A minibinder for a putative bacterial pterin-4-alpha-carbinolamine dehydratase

The site on this putative bacterial pterin-4-alpha-carbinolamine dehydratase sets a strand edge beside a helix. A binder therefore meets three kinds of chemistry in a small area: backbone groups available for hydrogen bonding, nonpolar side chains, and acidic groups that are costly to remove from water. None of the binders described here has been made or assayed, and their structures and binding effects are all computed.

Target sequence: MPVLGDSEVEQRLKELGDWRRAGGGEEAPCIERDFRFGDFAAAISFVDHVAERAEAANHHPDILVHGWNKVRLTLSTHSQGGLTDADFALAREIDALA

Starting binder, 89 residues: MSFFDALKKGYPFMIEEDDDGLTVYVYFTGSSLTLELVEEAKERARRLLRRFRPDASDAEVSSLDILIKPKGGGKYYFPFEIRFEKKKE

A model of the two together, with the target as the first chain:
Amino acid sequence: MPVLGDSEVEQRLKELGDWRRAGGGEEAPCIERDFRFGDFAAAISFVDHVAERAEAANHHPDILVHGWNKVRLTLSTHSQGGLTDADFALAREIDALA
Amino acid sequence: MSFFDALKKGYPFMIEEDDDGLTVYVYFTGSSLTLELVEEAKERARRLLRRFRPDASDAEVSSLDILIKPKGGGKYYFPFEIRFEKKKE
Repeated sequence: MPVLGDSEVEQRLKELGDWRRAGGGEEAPCIERDFRFGDFAAAISFVDHVAERAEAANHHPDILVHGWNKVRLTLSTHSQGGLTDADFALAREIDALA
Repeated sequence: MSFFDALKKGYPFMIEEDDDGLTVYVYFTGSSLTLELVEEAKERARRLLRRFRPDASDAEVSSLDILIKPKGGGKYYFPFEIRFEKKKE
């Protein structure tokens, strides 16, 4: 998949809603979203479902569990050094799980 | 050096201390993150404190972060960063 330009990224982010740009400069561009759950068990269950989707897509976010009930997901296509449609496709699947 | 970098160099754990407490770094590998794994990580961290920092062995977990990384073949690394508050002397 080709690396998306800035205007393409902005268009896809507009369609997603709660994902934001991050990285840049010396770090590769990425998108990330913060999720909050009612308790730790719910956060862990969400992470398990995200992992299932990541395996199916062969595309893996960084997953940070923190603050007991919070999860931050970060997507980038590291092999391409930027954002691709694979990042946005997985972001849409993840949003459907929340 | 990050804990993940230390792990790649063969360090199975780390313990760091600052003014507010101690951080114990442990890792696991597996196919899923479960509540049972989290409890095992906390228990392993407590065992390491008892062994290497007996002066802090009664410290309580104050926070726990997990930065999940893929390992391949449907497996993941689960590096835990487990912070303990020091009891006041």

At the start, the binder's third strand pairs with the target through backbone hydrogen bonds, from I66 to target V65 and from I68 to target I63. Binder L33, L35 and V38 lie against target F40 and I44 on the helix, while binder K69 and Y76 meet target D62 and E55, respectively.

Each step is compared with the reference, meaning the best design so far. Residues belong to the binder unless marked as the target's.

Step 1. T29I changes a threonine in the second strand that has no steady contact with the target. The variant comes out ahead in the prediction and becomes the reference. Isoleucine makes no lasting contact either, so the interface does not explain the gain.

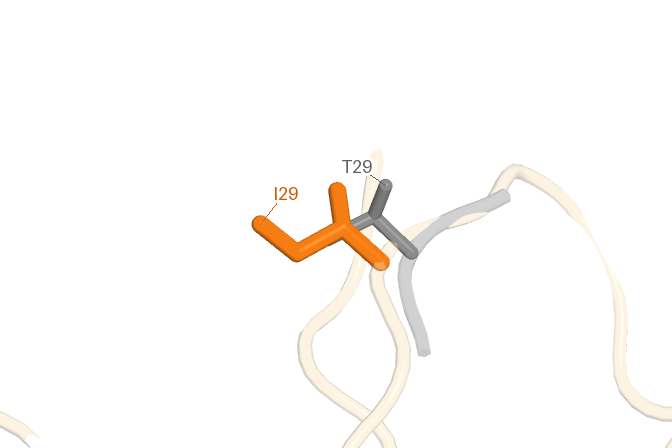
T29I, with the old side chain gray and the new one orange; target residues, blue in close-ups, are too distant to be drawn here. These views use one predicted model apiece and draw its polar contacts as dashes; the description keeps to bonds found in a majority of the models.

Step 2. D5E/S32R alters D5, which sits in the first helix without engaging the target, and loop residue S32, which grazes target D48. Predicted affinity rises, and both swaps are kept. R32 forms a salt bridge with target D48, Y76 gains a hydrogen bond to the backbone of target A51, and E5 remains unengaged. The new charge pair is a plausible cause, although neither swap is tested alone.

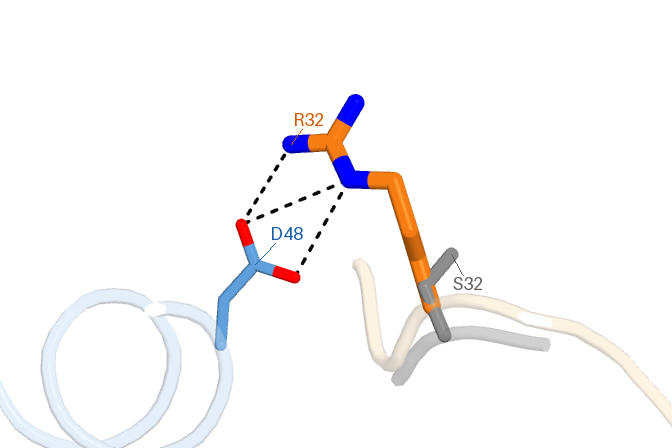
S32R beside target D48.

Step 3. L35D puts an acid in the second helix, where leucine rests on target F40 and A41. Predicted binding is much weaker, and the reference stands. The calculation finds no reliable placement for this binder, so its contacts cannot be read. A carboxylate is probably a poor partner for this nonpolar patch.

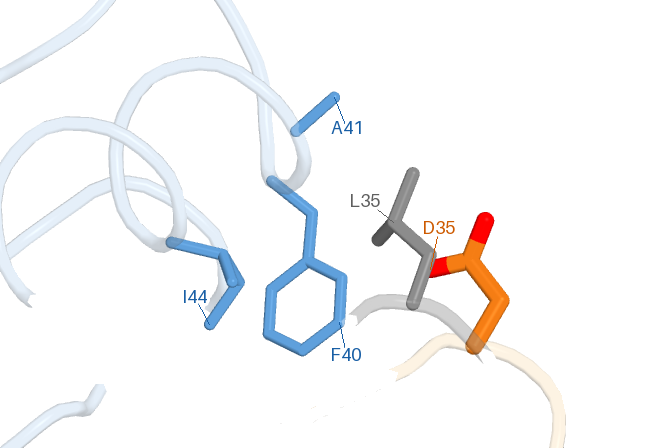
L35D with target F40, A41 and I44.

Step 4. I66L exchanges isomers at a strand position that meets target V65 through both backbone and side chain. The swap is disfavored by the calculation and dropped. Leucine keeps both interactions, while L33 gains contact with target V47 and Y76 loses its hydrogen bond to target A51. Shape may matter here, since isoleucine branches next to the backbone and generally suits strands better.

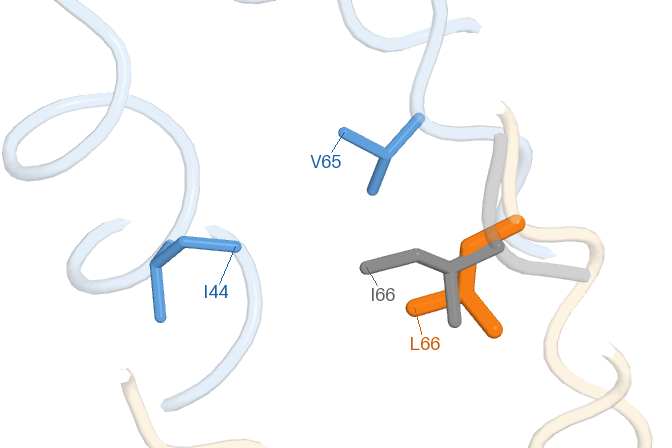
I66L with target I44 and V65.

Step 5. I66E replaces the same isoleucine, lying against target V65, with a charged residue. The variant falls far behind in the prediction. The binder adopts a different pose, in which E66 has no steady contact and its backbone pairing with target V65 is gone. The cost of burying a charge likely makes the original arrangement untenable.

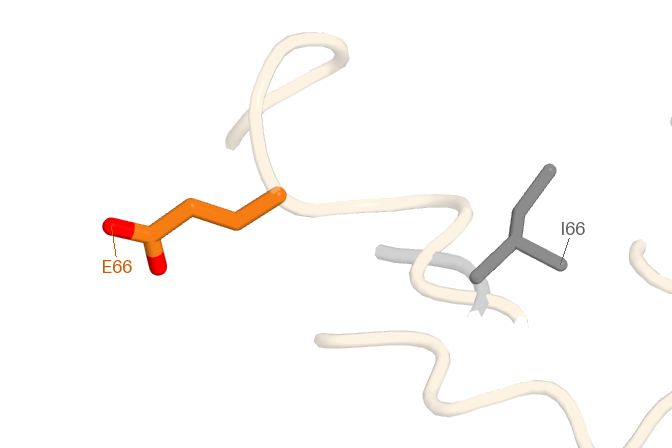
I66E, with the old binder laid onto the new pose and no target residue near enough to draw.

Step 6. L33Q/I66L changes the loop leucine that covers target I44 together with the isoleucine on target V65. The pair is predicted to bind worse and is set aside. Q33 only brushes target D48, L66 retains just its backbone bond, and Y76 loses both its packing and its hydrogen bond with target A51. Reduced nonpolar contact is a reasonable explanation, but I66L is unfavorable alone, so the share due to glutamine is unknown.

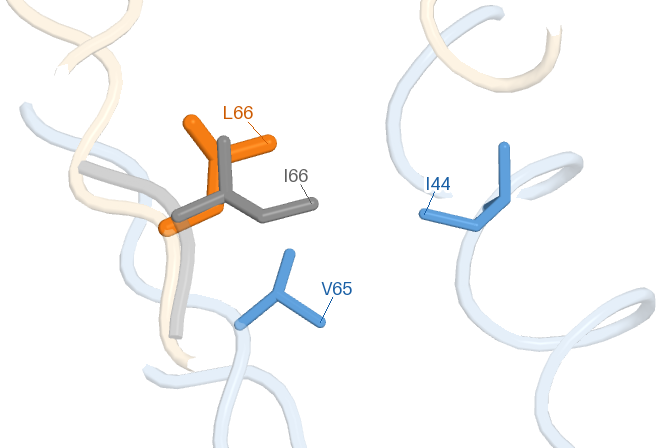
The I66L swap of this pair, with target I44 and V65.

Step 7. P70S replaces a third-strand proline that sits against target H60. Predicted binding is stronger, making this the new reference. Serine still touches target H60, while Y76 gives up its packing and hydrogen bond with target A51. These contacts do not account for the improvement, though they suggest that this hydrogen bond is dispensable.

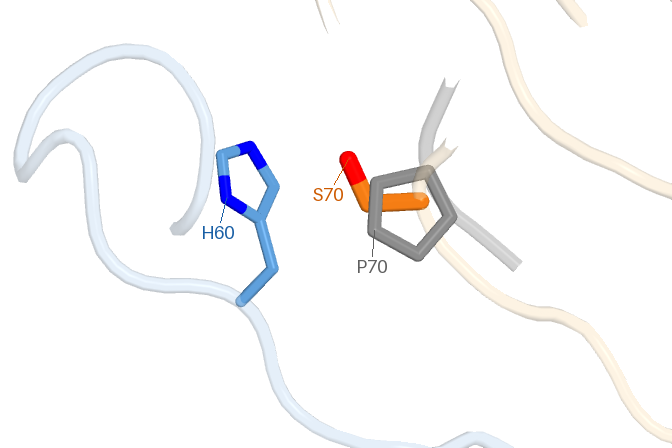
P70S beside target H60.

Step 8. R44E/S70P/P79L restores proline where serine touches target H60, and changes R44 in the second helix and P79 in the fourth strand, neither in steady contact with the target. The combination is favored by the calculation and carried forward. P70 meets target H60, E44 and L79 stay off the interface, and L67 loses its contact with target L64. Because serine did better than proline in step 7, the gain may come from one or both of the other swaps, perhaps through the binder's own fold.

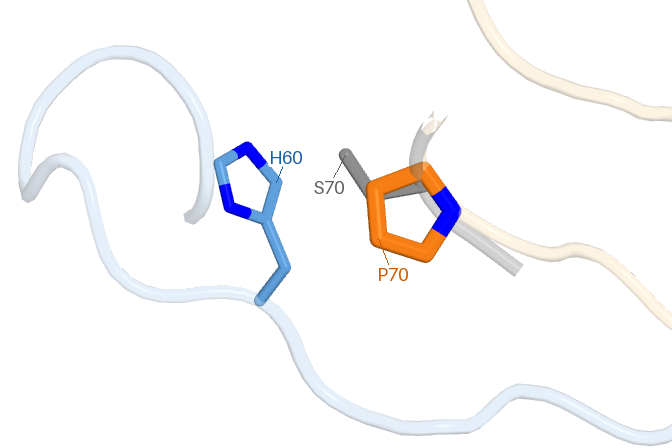
S70P beside target H60.

Step 9. L64S/I68L/Y76R alters three strand residues: L64 lies on target W68, I68 pairs with target I63, and Y76 contacts target A51 and H60 while hydrogen bonding to target E55. Predicted affinity falls sharply. S64 merely skims target V65, and V61 also loses its contact with target W68. L68 preserves the pairing and adds target V47, while R76 lies along target A51 and E55 and bonds to the alanine's backbone. Uncovering the tryptophan may be costly, but the three effects cannot be separated.

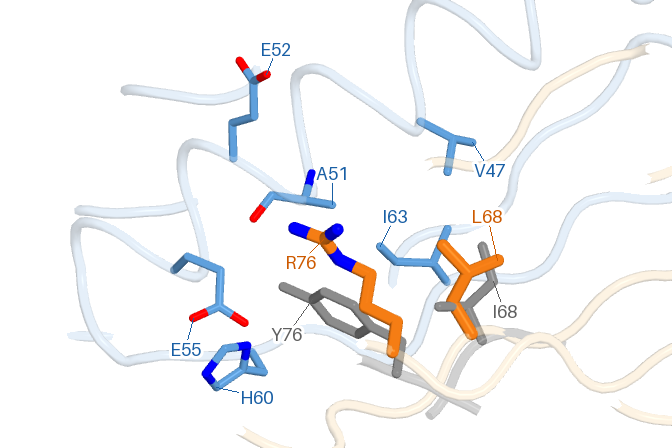
Y76R and I68L with target V47, A51, E52, E55, H60 and I63.

Step 10. R32K substitutes another cation for the arginine that bridges to target D48. Predicted binding is essentially unchanged, and the reference keeps arginine. Lysine forms the same salt bridge and also lies against the aspartate, suggesting that positive charge matters more here than the group carrying it.

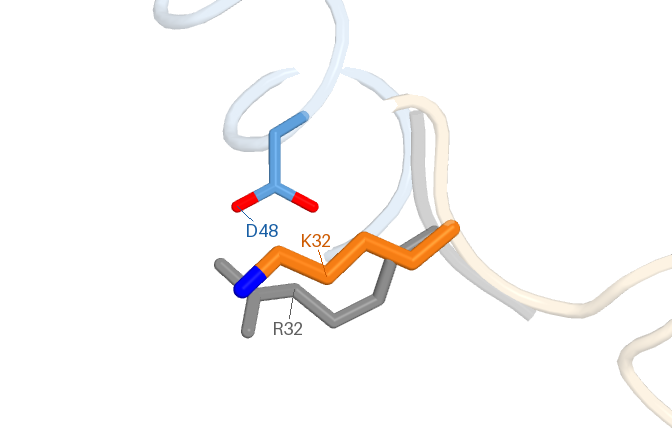
R32K beside target D48.

Step 11. L35I/D65L changes the leucine on target F40 and A41 and a third-strand aspartate that leans on target H66. This design comes out behind in the prediction. I35 keeps target F40 but trades target A41 for I44, and L65 touches target L64 as well as H66. Extra nonpolar contact is evidently not enough. Isoleucine may fit the helix less well, or position 65 may prefer its polar residue.

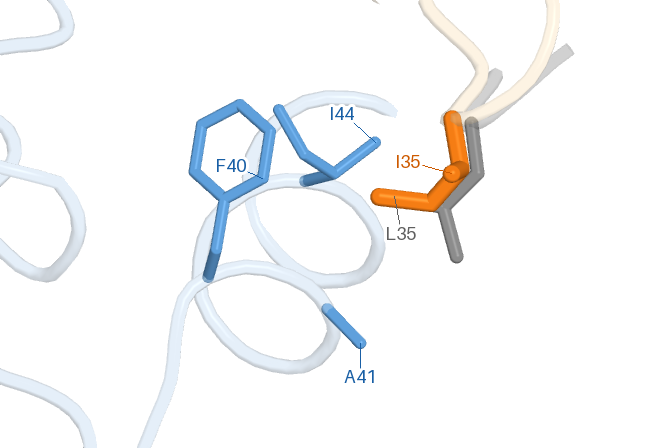
L35I with target F40, A41 and I44.

Step 12. L33F/L64V/D65L enlarges the leucine on target I44 and V47, shortens the one on target W68, and replaces the aspartate beside target H66. The calculation strongly disfavors the set. F33 extends its reach to target V65, V64 still touches target W68, and L65 adds target L64. However, L35 loses target A41 and V61 loses target W68. The altered side-chain volumes may unsettle neighboring contacts, though no single swap can be blamed.

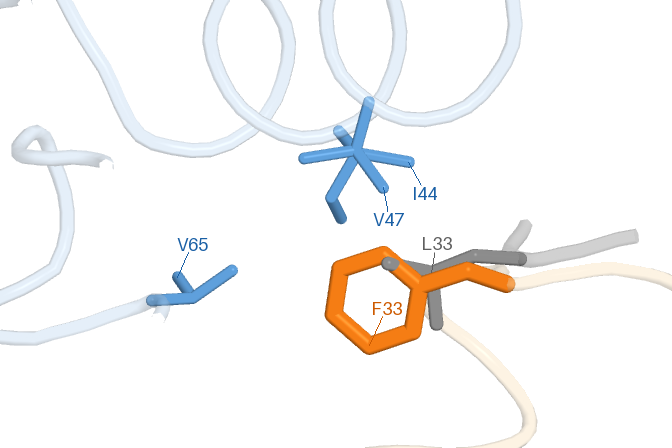
L33F with target I44, V47 and V65.

Step 13. I66L is applied to the current reference, whose isoleucine still pairs with and rests against target V65. Predicted affinity falls, as in step 4. Leucine retains both interactions and nothing changes elsewhere, so the contacts offer no explanation. The repeated result supports a preference for the shape or strand propensity of isoleucine.

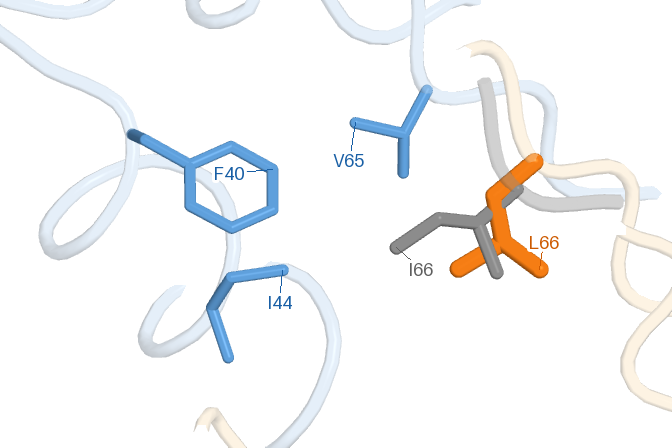
I66L with target F40, I44 and V65.

Step 14. K69D/G74Q reverses the charge of the strand lysine that bridges to target D62, and gives a side chain to a loop glycine that grazes target E55. The variant is predicted to bind worse. D69 now sits close to the like charge of target D62, while Q74 settles against target E55 and I66 gains target F40. Turning attraction into repulsion probably outweighs the added contacts, although losing the glycine may also contribute.

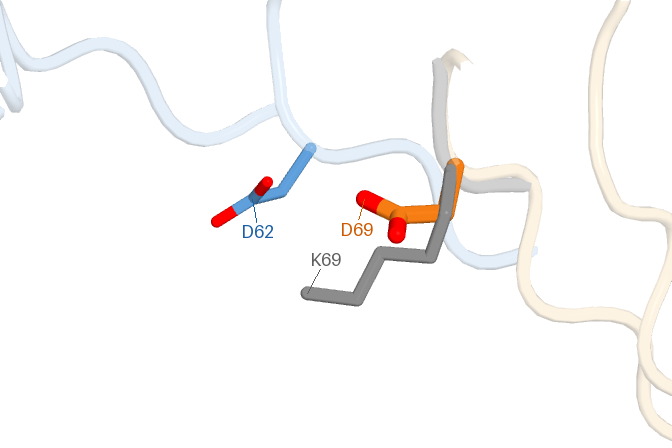
K69D beside target D62.

Step 15. I66A/Y76N shrinks the isoleucine on target V65 and the tyrosine that spans target A51, E55 and H60. Predicted binding is far weaker. A66 holds only its backbone bond and N76 has no steady partner, though L67 regains target L64. Both swaps remove interface surface, which suggests that backbone pairing needs support from well-fitted side chains.

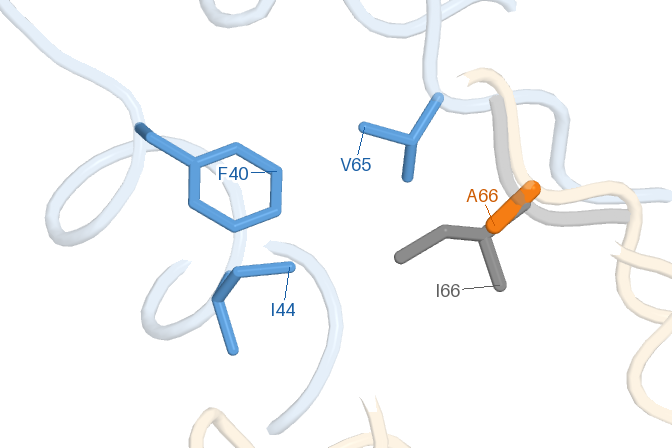
I66A with target F40, I44 and V65.

Step 16. R32N/I66T/Y76F changes the arginine paired with target D48, the isoleucine on target V65, and the tyrosine bonded to target E55. The result lands well behind the reference in the prediction, by a large margin. N32 scarcely reaches target D48, T66 keeps only its backbone bond, and F76 touches target E55 with no hydroxyl to donate. L33 loses target V47 and L35 loses target A41, while L67 picks up target L64. Each swap removes a different kind of interaction, and the losses plausibly accumulate.

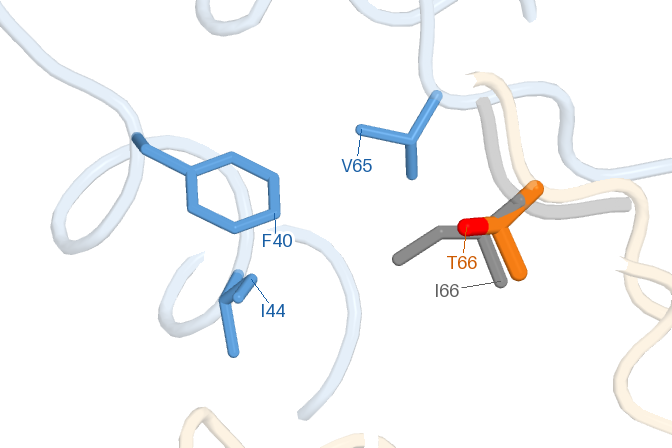
I66T with target F40, I44 and V65.

Step 17. L35H/L64A/I66M replaces the nonpolar residues that cover target F40 and A41, target W68, and target V65, respectively. Predicted affinity falls steeply. All three new residues keep those partners, M66 adds target F40, and L67 gains target L64, but L33 loses target V47 and V61 loses target W68. Touching the same partners need not mean fitting them equally well: histidine is more polar, alanine smaller and methionine more flexible, and any of these could contribute.

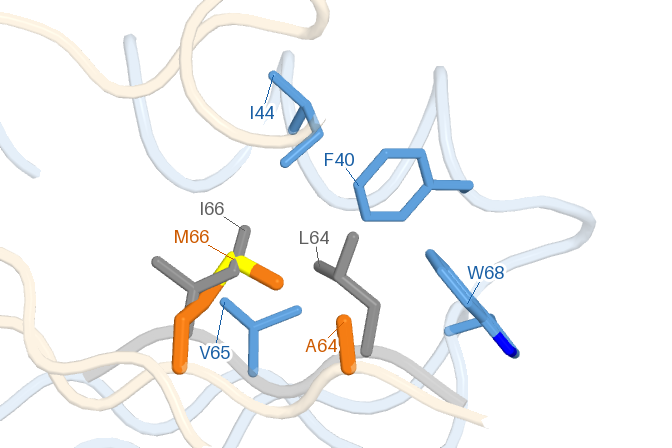
I66M and L64A with target F40, I44, V65 and W68.

Step 18. R32Q/D65S/L67H alters the arginine bridging to target D48, the aspartate on target H66, and a strand leucine in glancing contact with target I63. The trio is disfavored by the calculation. Q32 only brushes target D48, S65 lightly touches target L64, V65 and H66, and H67 rests on target L64. The missing salt bridge is a likely contributor, but it is not isolated here.

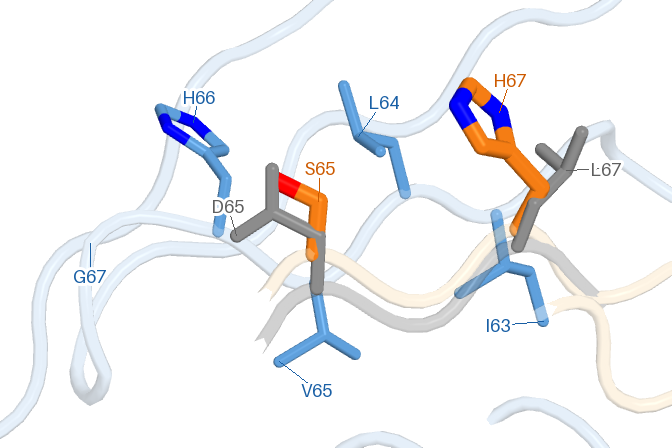
D65S and L67H with target I63, L64, V65, H66 and G67.

Step 19. L35D is made on the current reference, where leucine again covers target F40 and A41. Predicted binding is weaker, though the drop is smaller than in step 3, and the swap is discarded. D35 makes only faint contact with target F40, and V61 loses target W68. Aspartate probably cannot replace leucine's nonpolar surface in either background.

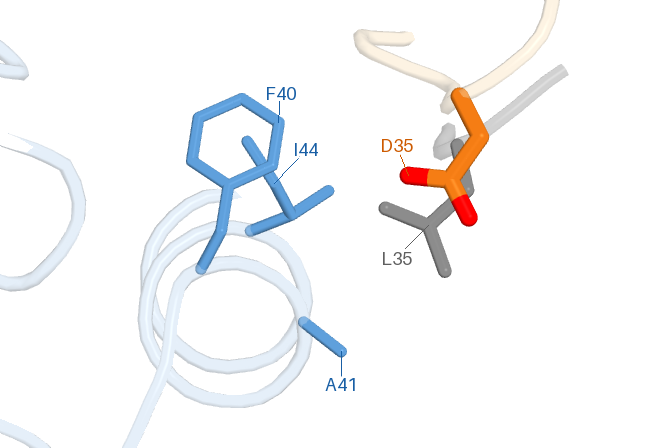
L35D on the current reference, with target F40, A41 and I44.

The best design overall is the reference from step 8, which differs from the start by D5E/T29I/S32R/R44E/P79L. It is predicted to bind far better than the starting binder, and its interface is modelled with confidence.

Final binder: MSFFEALKKGYPFMIEEDDDGLTVYVYFIGSRLTLELVEEAKEEARRLLRRFRPDASDAEVSSLDILIKPKGGGKYYFLFEIRFEKKKE

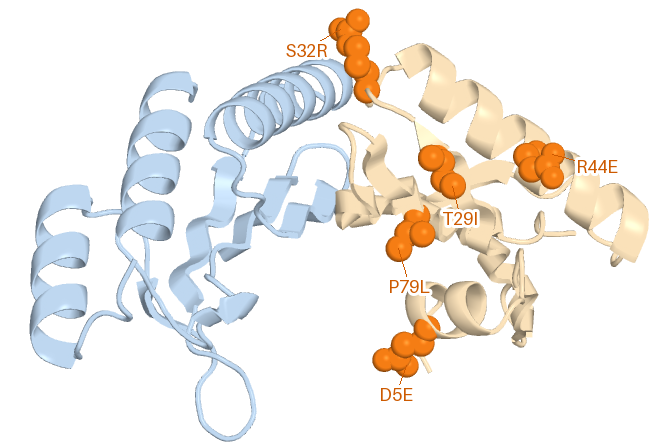
The final complex, with the target pale blue, the binder pale orange, and side chains that differ from the start as orange spheres.

The predictions favor a binder that pairs with the target strand through I66 and I68 and surrounds that pairing with fitted nonpolar side chains. Isoleucine is preferred at position 66, where even leucine does worse. L33 covers target I44 and V47, L35 and V38 cover target F40, and V61 and L64 meet target W68. Target H60 accepts either proline or serine at binder position 70.

Toward the target's acids, the favored designs place arginine or lysine at position 32 for target D48, lysine at 69 for target D62, and tyrosine at 76 for target E55. The evidence for positions 33, 64, 69 and 76, and for needing a charge at 32, comes from combined swaps and is less certain. Residues outside the interface can also improve predicted binding, as T29I shows. The calculations argue against acids at positions 35 and 66, a negative charge facing target D62, and smaller or more polar replacements for the side chains that cover the nonpolar surface.